Mutating a minibinder against the very-short-patch-repair endonuclease

The target is the very-short-patch-repair endonuclease from Dyella.

Target sequence: MHRRRRQIDHHRLQCVQAELHLWLALQGEDAARYRFRRHHLIAGYLVDMACVPARLIVEIDDGRVQAAPSYHSARTRMLENKGYRLRRFRSEDVLLRLSRVLAEIARELGRDGPGLNGHGSDGRVPRVVSL

Starting binder sequence: PTDEEVARMIAKELQAAAEAGVEIDQDVGRRAVEKKYAELGLPGFDSEREIDEFVLEVLDGVAERLEEAAARR

The two are predicted to dock like this:
């Protein structure tokens, strides 16, 4: 095991750490009900984390992979064709602002359909309005 | 066999399972790694991090194999 190829630089190590931190948070009591899966194959693509019932994929954005943008476009299109939404977070945001990342994931999961946590009256989550 | 050779064995097996409709994720990959190492009589991993990293390498291999197979069709 100690013979694994190491291609480590600081950014890649940050991404590994960020992924683990986010994964552990998603296994916590508040988020465990979503039943996120880690390192899941969807349509032949390996994704970091997915909530299959909500069709939401969550990944750590490694900015250095832009070297193959056509591959990422095809991958995103295929995953979206399977009904998935893909949300990427930078490793720094996960490591430094985890609570914000979790709040955004919760909003993407939707509590009661489209427009959850909407700002305007267009949402279907009205405040109880007593006149 | 080396860890790399074992990883390729497992990836080939998991590729076949994925093509047969089995859902593949970290837990399935981990069980496959543990089973293969036990079958071969090889020592286990020293930490959760080491086995998790090895499982990820295996799953990357499965994804690569699936992509290559799709491109040949």

Every structure and binding effect described here is computed rather than measured.

Candidate 1 mutates D to L at position 3, in the binder's first helix. How does it compare with the starting design?

Result: The mutation is predicted to destabilize the complex, so the starting design stays. D3 has no lasting contact with the target here, and the leucine variant cannot be placed reliably, so contacts do not explain the loss.

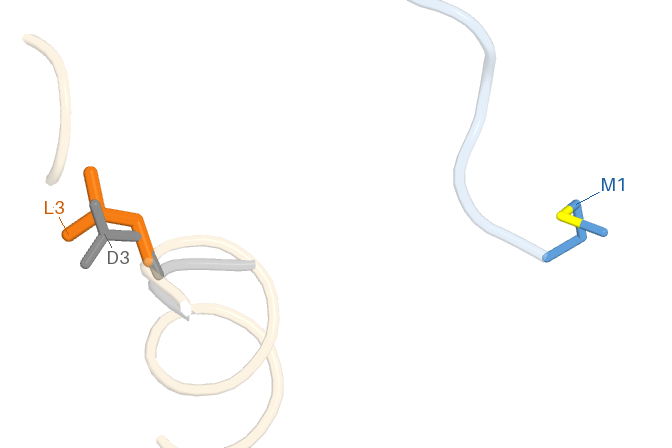
D to L at position 3 with target M1; old side chains are gray, new ones orange and target residues blue. Dashes in these pictures mark polar contacts in a single prediction; a bond that most other predictions lack is treated as absent in the text.

What happens when candidate 2 changes L to E at position 56 and L to I at position 66, both in helix 3?

Result: The pair is predicted to destabilize the complex greatly and is dropped. Binder L56 rests against target H39 and binder L66 against target G44, whereas the variant finds no dependable binding position. Burying a charge at 56 may be costly, but neither mutation is tested alone.

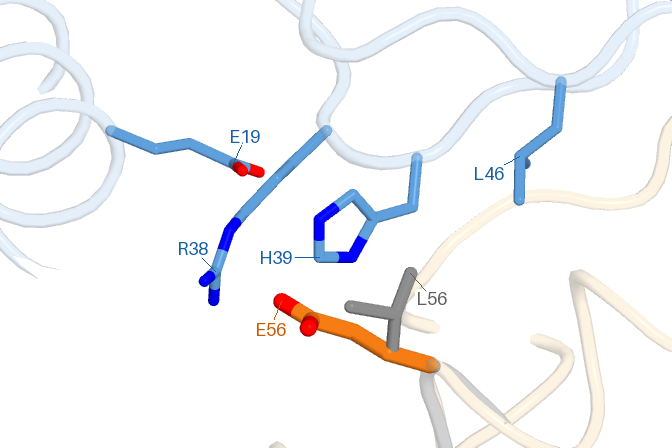
L to E at position 56, overlaid on the earlier pose, with target E19, R38, H39 and L46.

Candidate 3 makes D to Q at position 60 and E to G at position 67, in helix 3. What follows?

Result: Together they are predicted to stabilize the complex, giving a new best design so far. Residue 60 only grazes target L46 before and after, residue 67 loses a faint contact with target Y71, and the binder shifts. No new contact accounts for the gain.

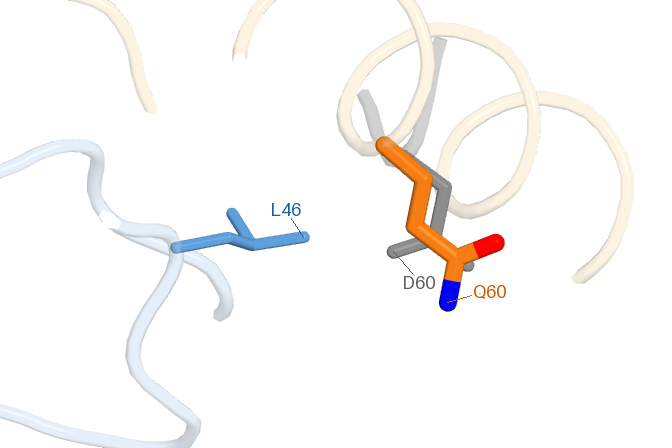
D to Q at position 60, with target L46.

How does candidate 4 fare with Q to R at position 15, in helix 1, and Q to F at position 26, in helix 2?

Result: Strong destabilization is predicted, and neither mutation is kept. Position 15 makes no steady contact in either form. F26 retains the glutamine's backbone hydrogen bonds and packing with target R38 and H39, but its ring cannot supply the side-chain hydrogen bond to H39, and the binder moves. That missing bond is a plausible cause.

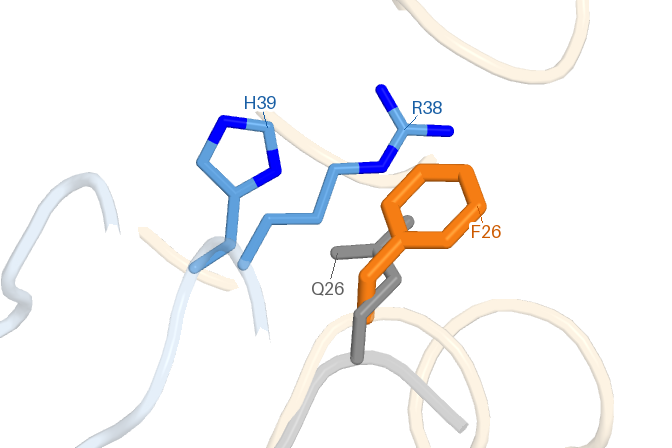
Q to F at position 26, with target R38 and H39.

Candidate 5 combines A to S at position 18, in helix 1, with R to F at position 49, in helix 3. What is the effect?

Result: This combination is predicted to stabilize the complex and becomes the best design so far. Where R49 only brushes target L13, F49 nestles against target I8, L13 and V16. Binder E53 gains a salt bridge to target R12, while binder Q26 loses its backbone bond to target H39. Position 18 has no steady contact, so an aromatic ring meeting a hydrophobic patch is the likelier explanation, though it is not isolated.

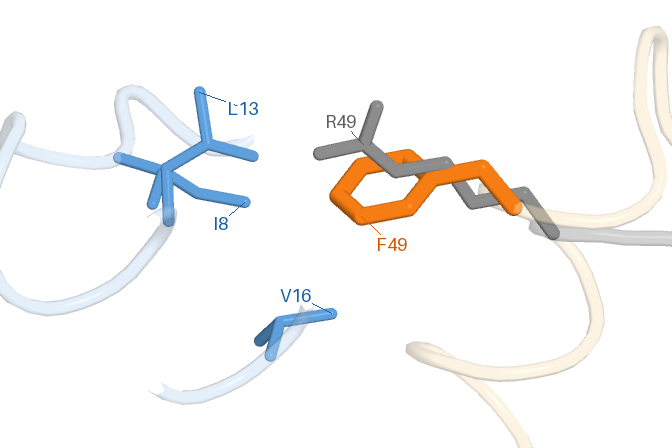
R to F at position 49, with target I8, L13 and V16.

What do E to L at position 23, in a loop, and V to A at position 62, in helix 3, do in candidate 6?

Result: Predicted stability is about the same, and the best design so far stands. L23 gives up a salt bridge to target R37 but lies against R37 and H40, while the smaller A62 scarcely reaches target L41. Binder D25, F49 and D52 also lose contacts with target H40, V16 and R38, respectively. The contacts do not show why these losses are tolerated.

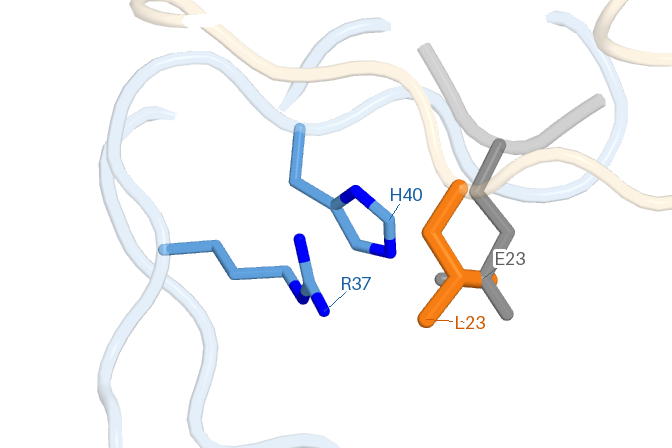
E to L at position 23, with target R37 and H40.

Candidate 7 carries D to Q at position 52 and L to M at position 59, both in helix 3. How does the complex respond?

Result: The mutations are predicted to destabilize it sharply and are discarded. Neutral Q52 cannot keep the aspartate's salt bridge to target R38. M59 still meets target L46 and also reaches L41. The lost charge pair may outweigh the added packing, although the flexible methionine could carry its own cost.

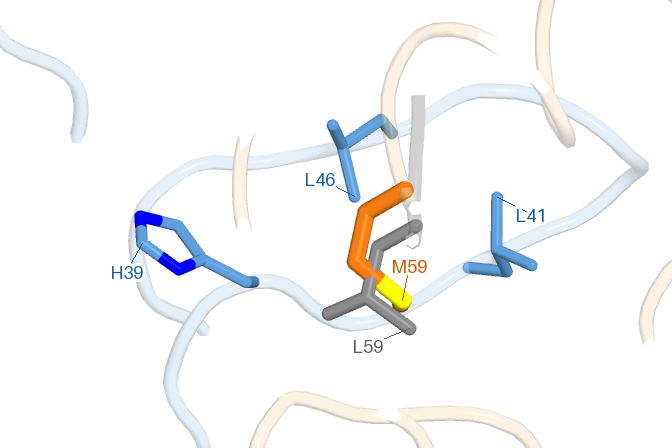
L to M at position 59, with target H39, L41 and L46.

What if candidate 8 changes only Q to V at position 26?

Result: This alone is predicted to destabilize the complex severely, so glutamine stays. Q26 lies along target R38 and H39, hydrogen bonding to both, and the valine variant has no reliable placement. A short, branched side chain probably suits the site poorly, being unable to hydrogen bond and awkward in a helix.

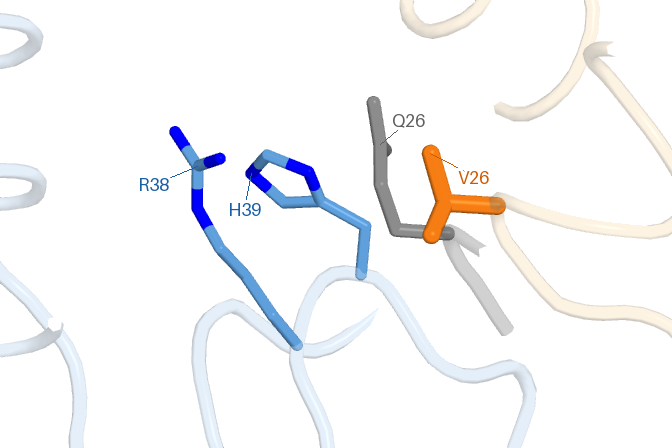
Q to V at position 26, with target R38 and H39.

Candidate 9 alters helix 3 with F to L at position 49 and E to F at position 57. Where does it rank?

Result: It is predicted to destabilize the complex and is set aside. F49 spans target I8, L13 and V16, but L49 merely skims V16. Position 57 loses a salt bridge to target R6 and gains nothing steady in return. Either loss could contribute.

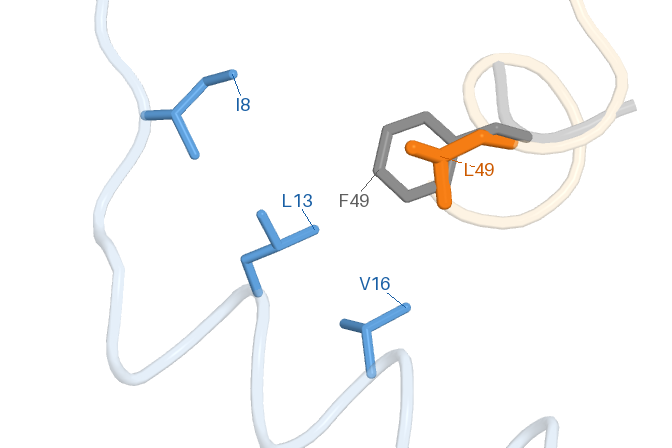
F to L at position 49, with target I8, L13 and V16.

How does P to Y at position 43, in the loop before helix 3, affect candidate 10?

Result: The complex is predicted to be about as stable as before, and proline is retained. Both residues hydrogen bond to target R3 through their backbone, which may be why the side chain matters little. Elsewhere, binder Q26 regains its backbone bond to target H39, and binder E23 slips off target H40.

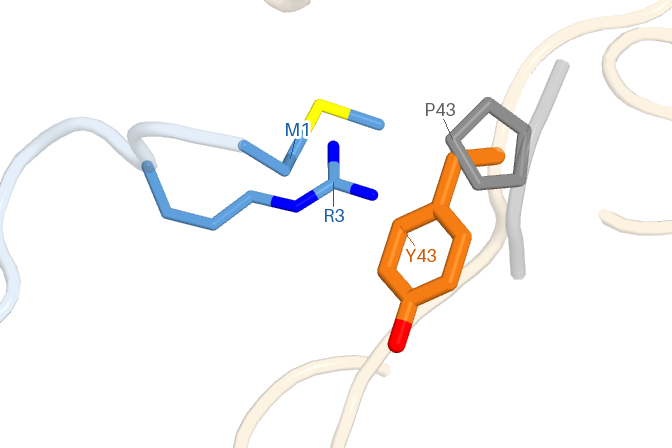
P to Y at position 43, with target M1 and R3.

Candidate 11 mutates G to R at position 67, late in helix 3. What is expected?

Result: Arginine is predicted to stabilize the complex, and this is now the best design so far. Glycine has no steady contact, whereas R67 hydrogen bonds to the backbone of target G44 and lies against target G44 and Y45. Its long side chain, tipped with hydrogen bond donors, seems well suited to reaching this surface. Replacing glycine may also firm up the helix.

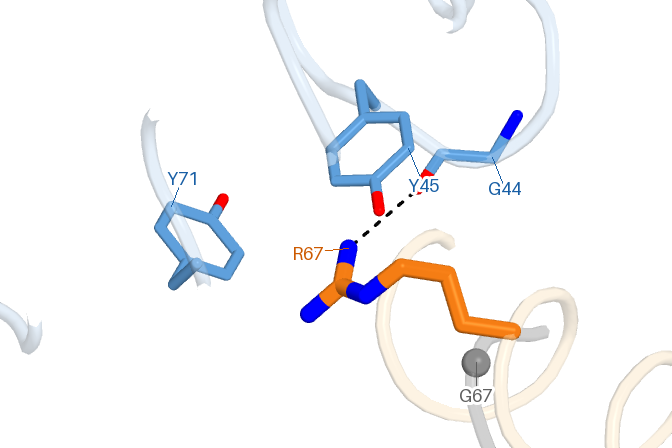
G to R at position 67, with target G44, Y45 and Y71.

What comes of candidate 12, with D to Y at position 3 and E to W at position 53, in helices 1 and 3?

Result: Destabilization is predicted, so both acidic residues remain. In the best design so far, binder D3 forms a salt bridge with target R3, and binder E53 with target R12. Y3 instead leans on target R5, and W53 on target I8 and V16. The binder's P43, G44 and F45 also let go of target R3. Aromatic packing apparently fails to replace what is lost.

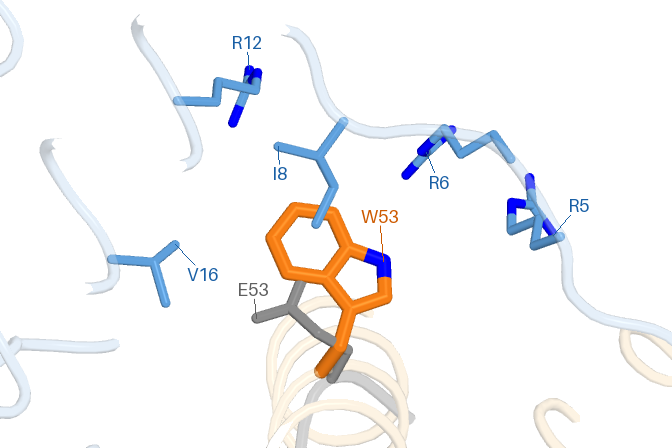
E to W at position 53, with target R5, R6, I8, R12 and V16.

Candidate 13 pairs F to S at position 45, in a loop, with L to V at position 59, in helix 3. How does it do?

Result: A large predicted destabilization rules it out. Binder F45 covers target R3 and binder L59 meets target L46, but the variant cannot be positioned with confidence. Both replacements are smaller and may leave gaps; their effects cannot be separated.

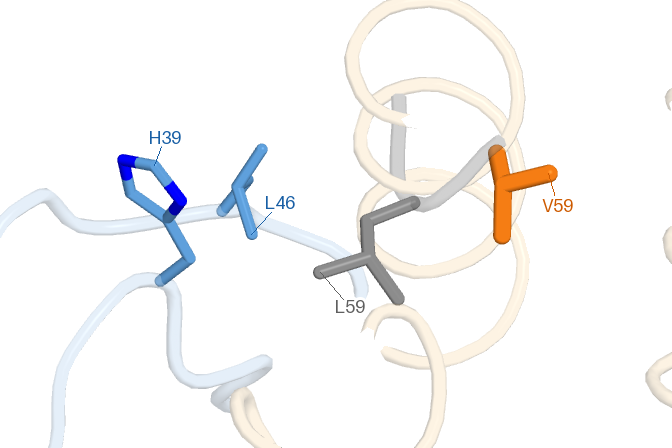
L to V at position 59, overlaid on the earlier pose, with target H39 and L46.

In candidate 14, what is the effect of Q to L at position 26 together with A to N at position 63, in helix 3?

Result: They are predicted to destabilize the complex greatly and are not kept. No trustworthy binding position emerges. Leucine cannot make the glutamine's side-chain bond to target H39. Binder A63 sits just within reach of target L41, G44 and L46, where a larger polar residue may fit badly.

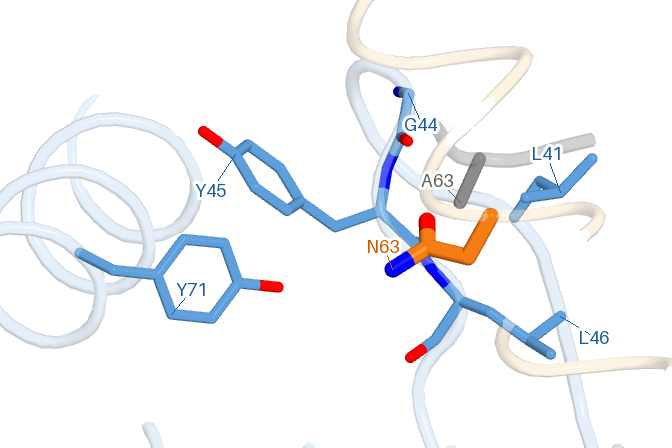
A to N at position 63, with target L41, G44, Y45, L46 and Y71.

Candidate 15 changes D to E at position 3. What does that do?

Result: It is predicted to leave stability essentially unchanged, so aspartate stays. E3 trades contact with target R3 for a salt bridge to target R6. This arginine-rich stretch appears to offer an acidic side chain alternative partners.

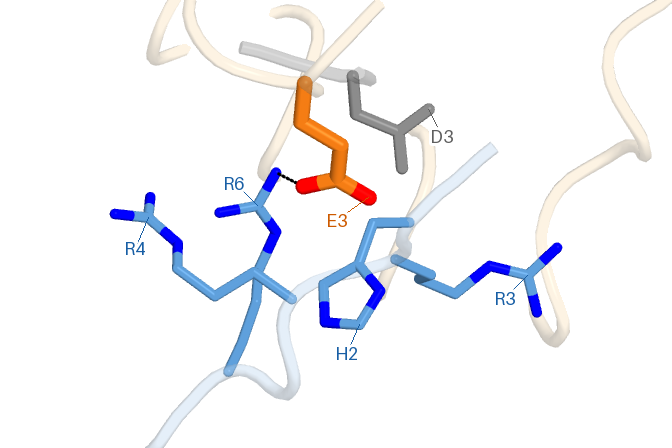
D to E at position 3, with target H2, R3, R4 and R6.

How does candidate 16 compare, with Q to D at position 26 and F to Q at position 54, in helix 3?

Result: It is predicted to destabilize the complex heavily and is rejected. The variant has no dependable placement. Aspartate is shorter than glutamine and may miss target H39. Binder F54 has no steady target contact, so any harm from replacing it might come through the binder's own fold.

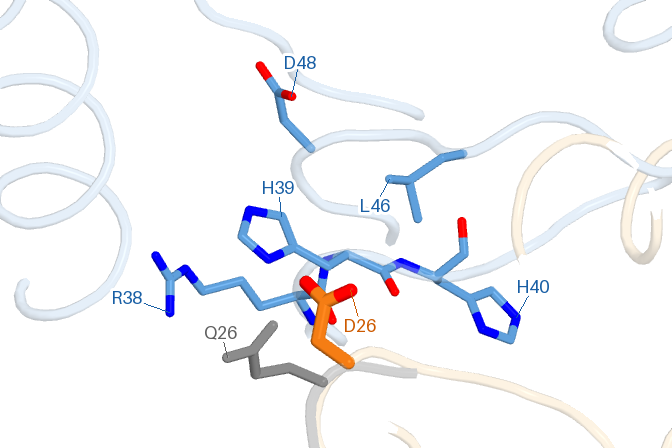
Q to D at position 26, overlaid on the earlier pose, with target R38, H39, H40, L46 and D48.

Candidate 17 has just Q to S at position 26. What is the outcome?

Result: Serine is predicted to destabilize the complex and is not adopted. S26 makes backbone hydrogen bonds with target R38 and H39 and still touches H39, but its side chain bonds to the backbone of R38 instead of to H39. Packing against R38 disappears, as does binder F49's contact with target V16. Polarity without glutamine's reach seems insufficient.

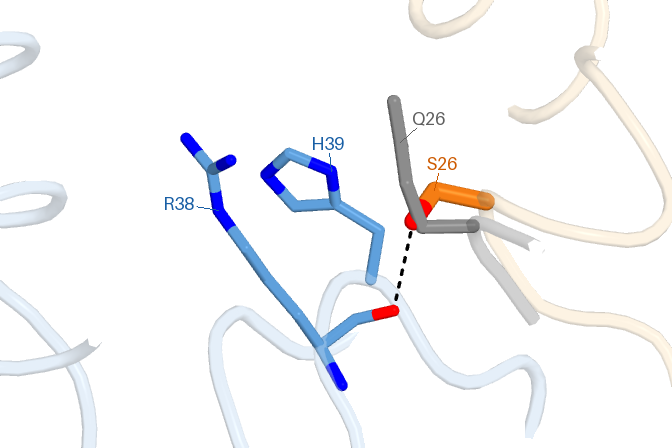
Q to S at position 26, with target R38 and H39.

What happens in candidate 18, with A to V at position 63 and R to N at position 67?

Result: The prediction is a much less stable complex, and both mutations are dropped. V63, like alanine, only grazes target L41, G44 and L46. N67 loses the arginine's hydrogen bond and close fit, hardly reaching target G44. Binder V62 and L66 also lose their hold on target L41 and G44, suggesting that this end of the helix loosens.

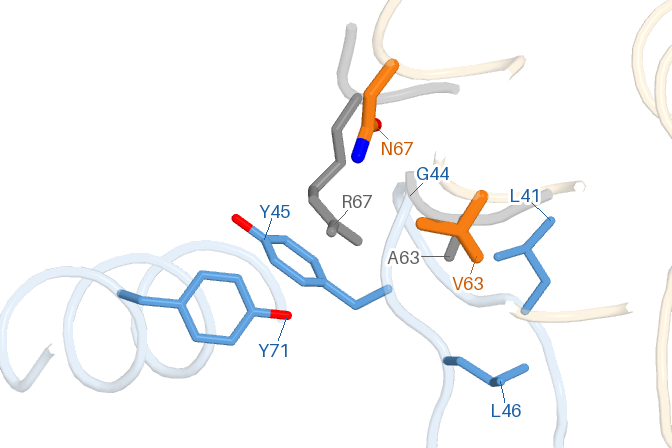
A to V at position 63 and R to N at position 67, with target L41, G44, Y45, L46 and Y71.

Candidate 19 makes Q to L at position 26 by itself. How does it fare?

Result: Leucine is predicted to destabilize the complex, so glutamine remains. L26 fits against target R38 and H39 and bonds to both through its backbone, but lacks the side-chain hydrogen bond to H39, the probable cost. Candidate 14 fares worse from the same parent, implying that its asparagine at 63 adds harm.

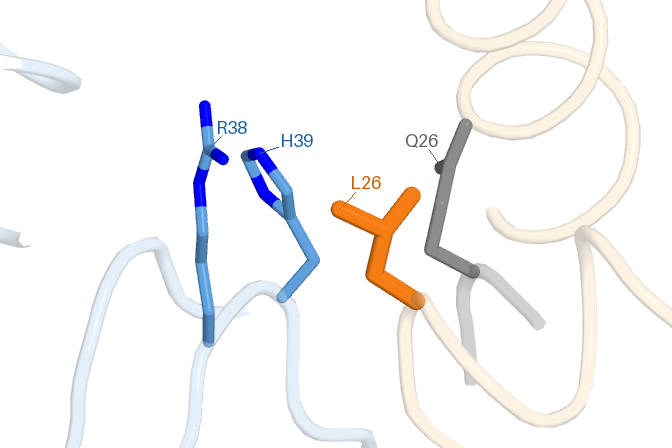
Q to L at position 26, with target R38 and H39.

The best design overall is candidate 11, predicted to form a far more stable complex than the starting design. Its net mutations are A to S at position 18, R to F at position 49, D to Q at position 60 and E to R at position 67.

Final binder sequence: PTDEEVARMIAKELQAASEAGVEIDQDVGRRAVEKKYAELGLPGFDSEFEIDEFVLEVLQGVAERLREAAARR

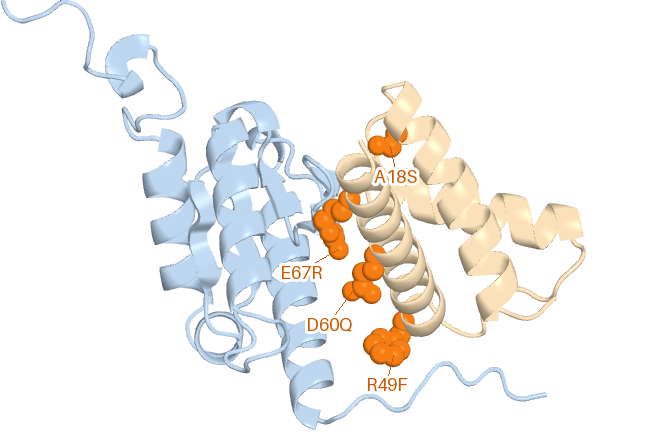
The whole final complex, with the target pale blue, the binder pale orange and side chains that differ from the start as orange spheres.

The predictions favor a binder whose residues 23 to 26 run along target R37 to L41, with backbone hydrogen bonds from I24 and Q26. Glutamine at 26 is the clearest preference: valine, serine and leucine each do worse alone, as do pairs containing phenylalanine or aspartate, probably because glutamine combines reach with a hydrogen bond to target H39.

Along helix 3, they favor phenylalanine at 49 against target I8, L13 and V16, and arginine at 67 against target G44 and Y45. Between these, they favor leucines at 56 and 59 and a small alanine at 63. Acidic residues at 3, 52 and 53 complement target R3, R38 and R12, and binder F45 also lies against target R3. Much of this evidence comes from paired mutations, though the gain at 67 is isolated. Tyrosine at 43, glutamate at 3, and leucine at 23 with alanine at 62 are tolerated. The predictions argue against replacing Q26, removing the charge at 3, 52 or 53, shrinking the side chains at 45, 49, 59 or 67, enlarging 63, or putting a charge at 56.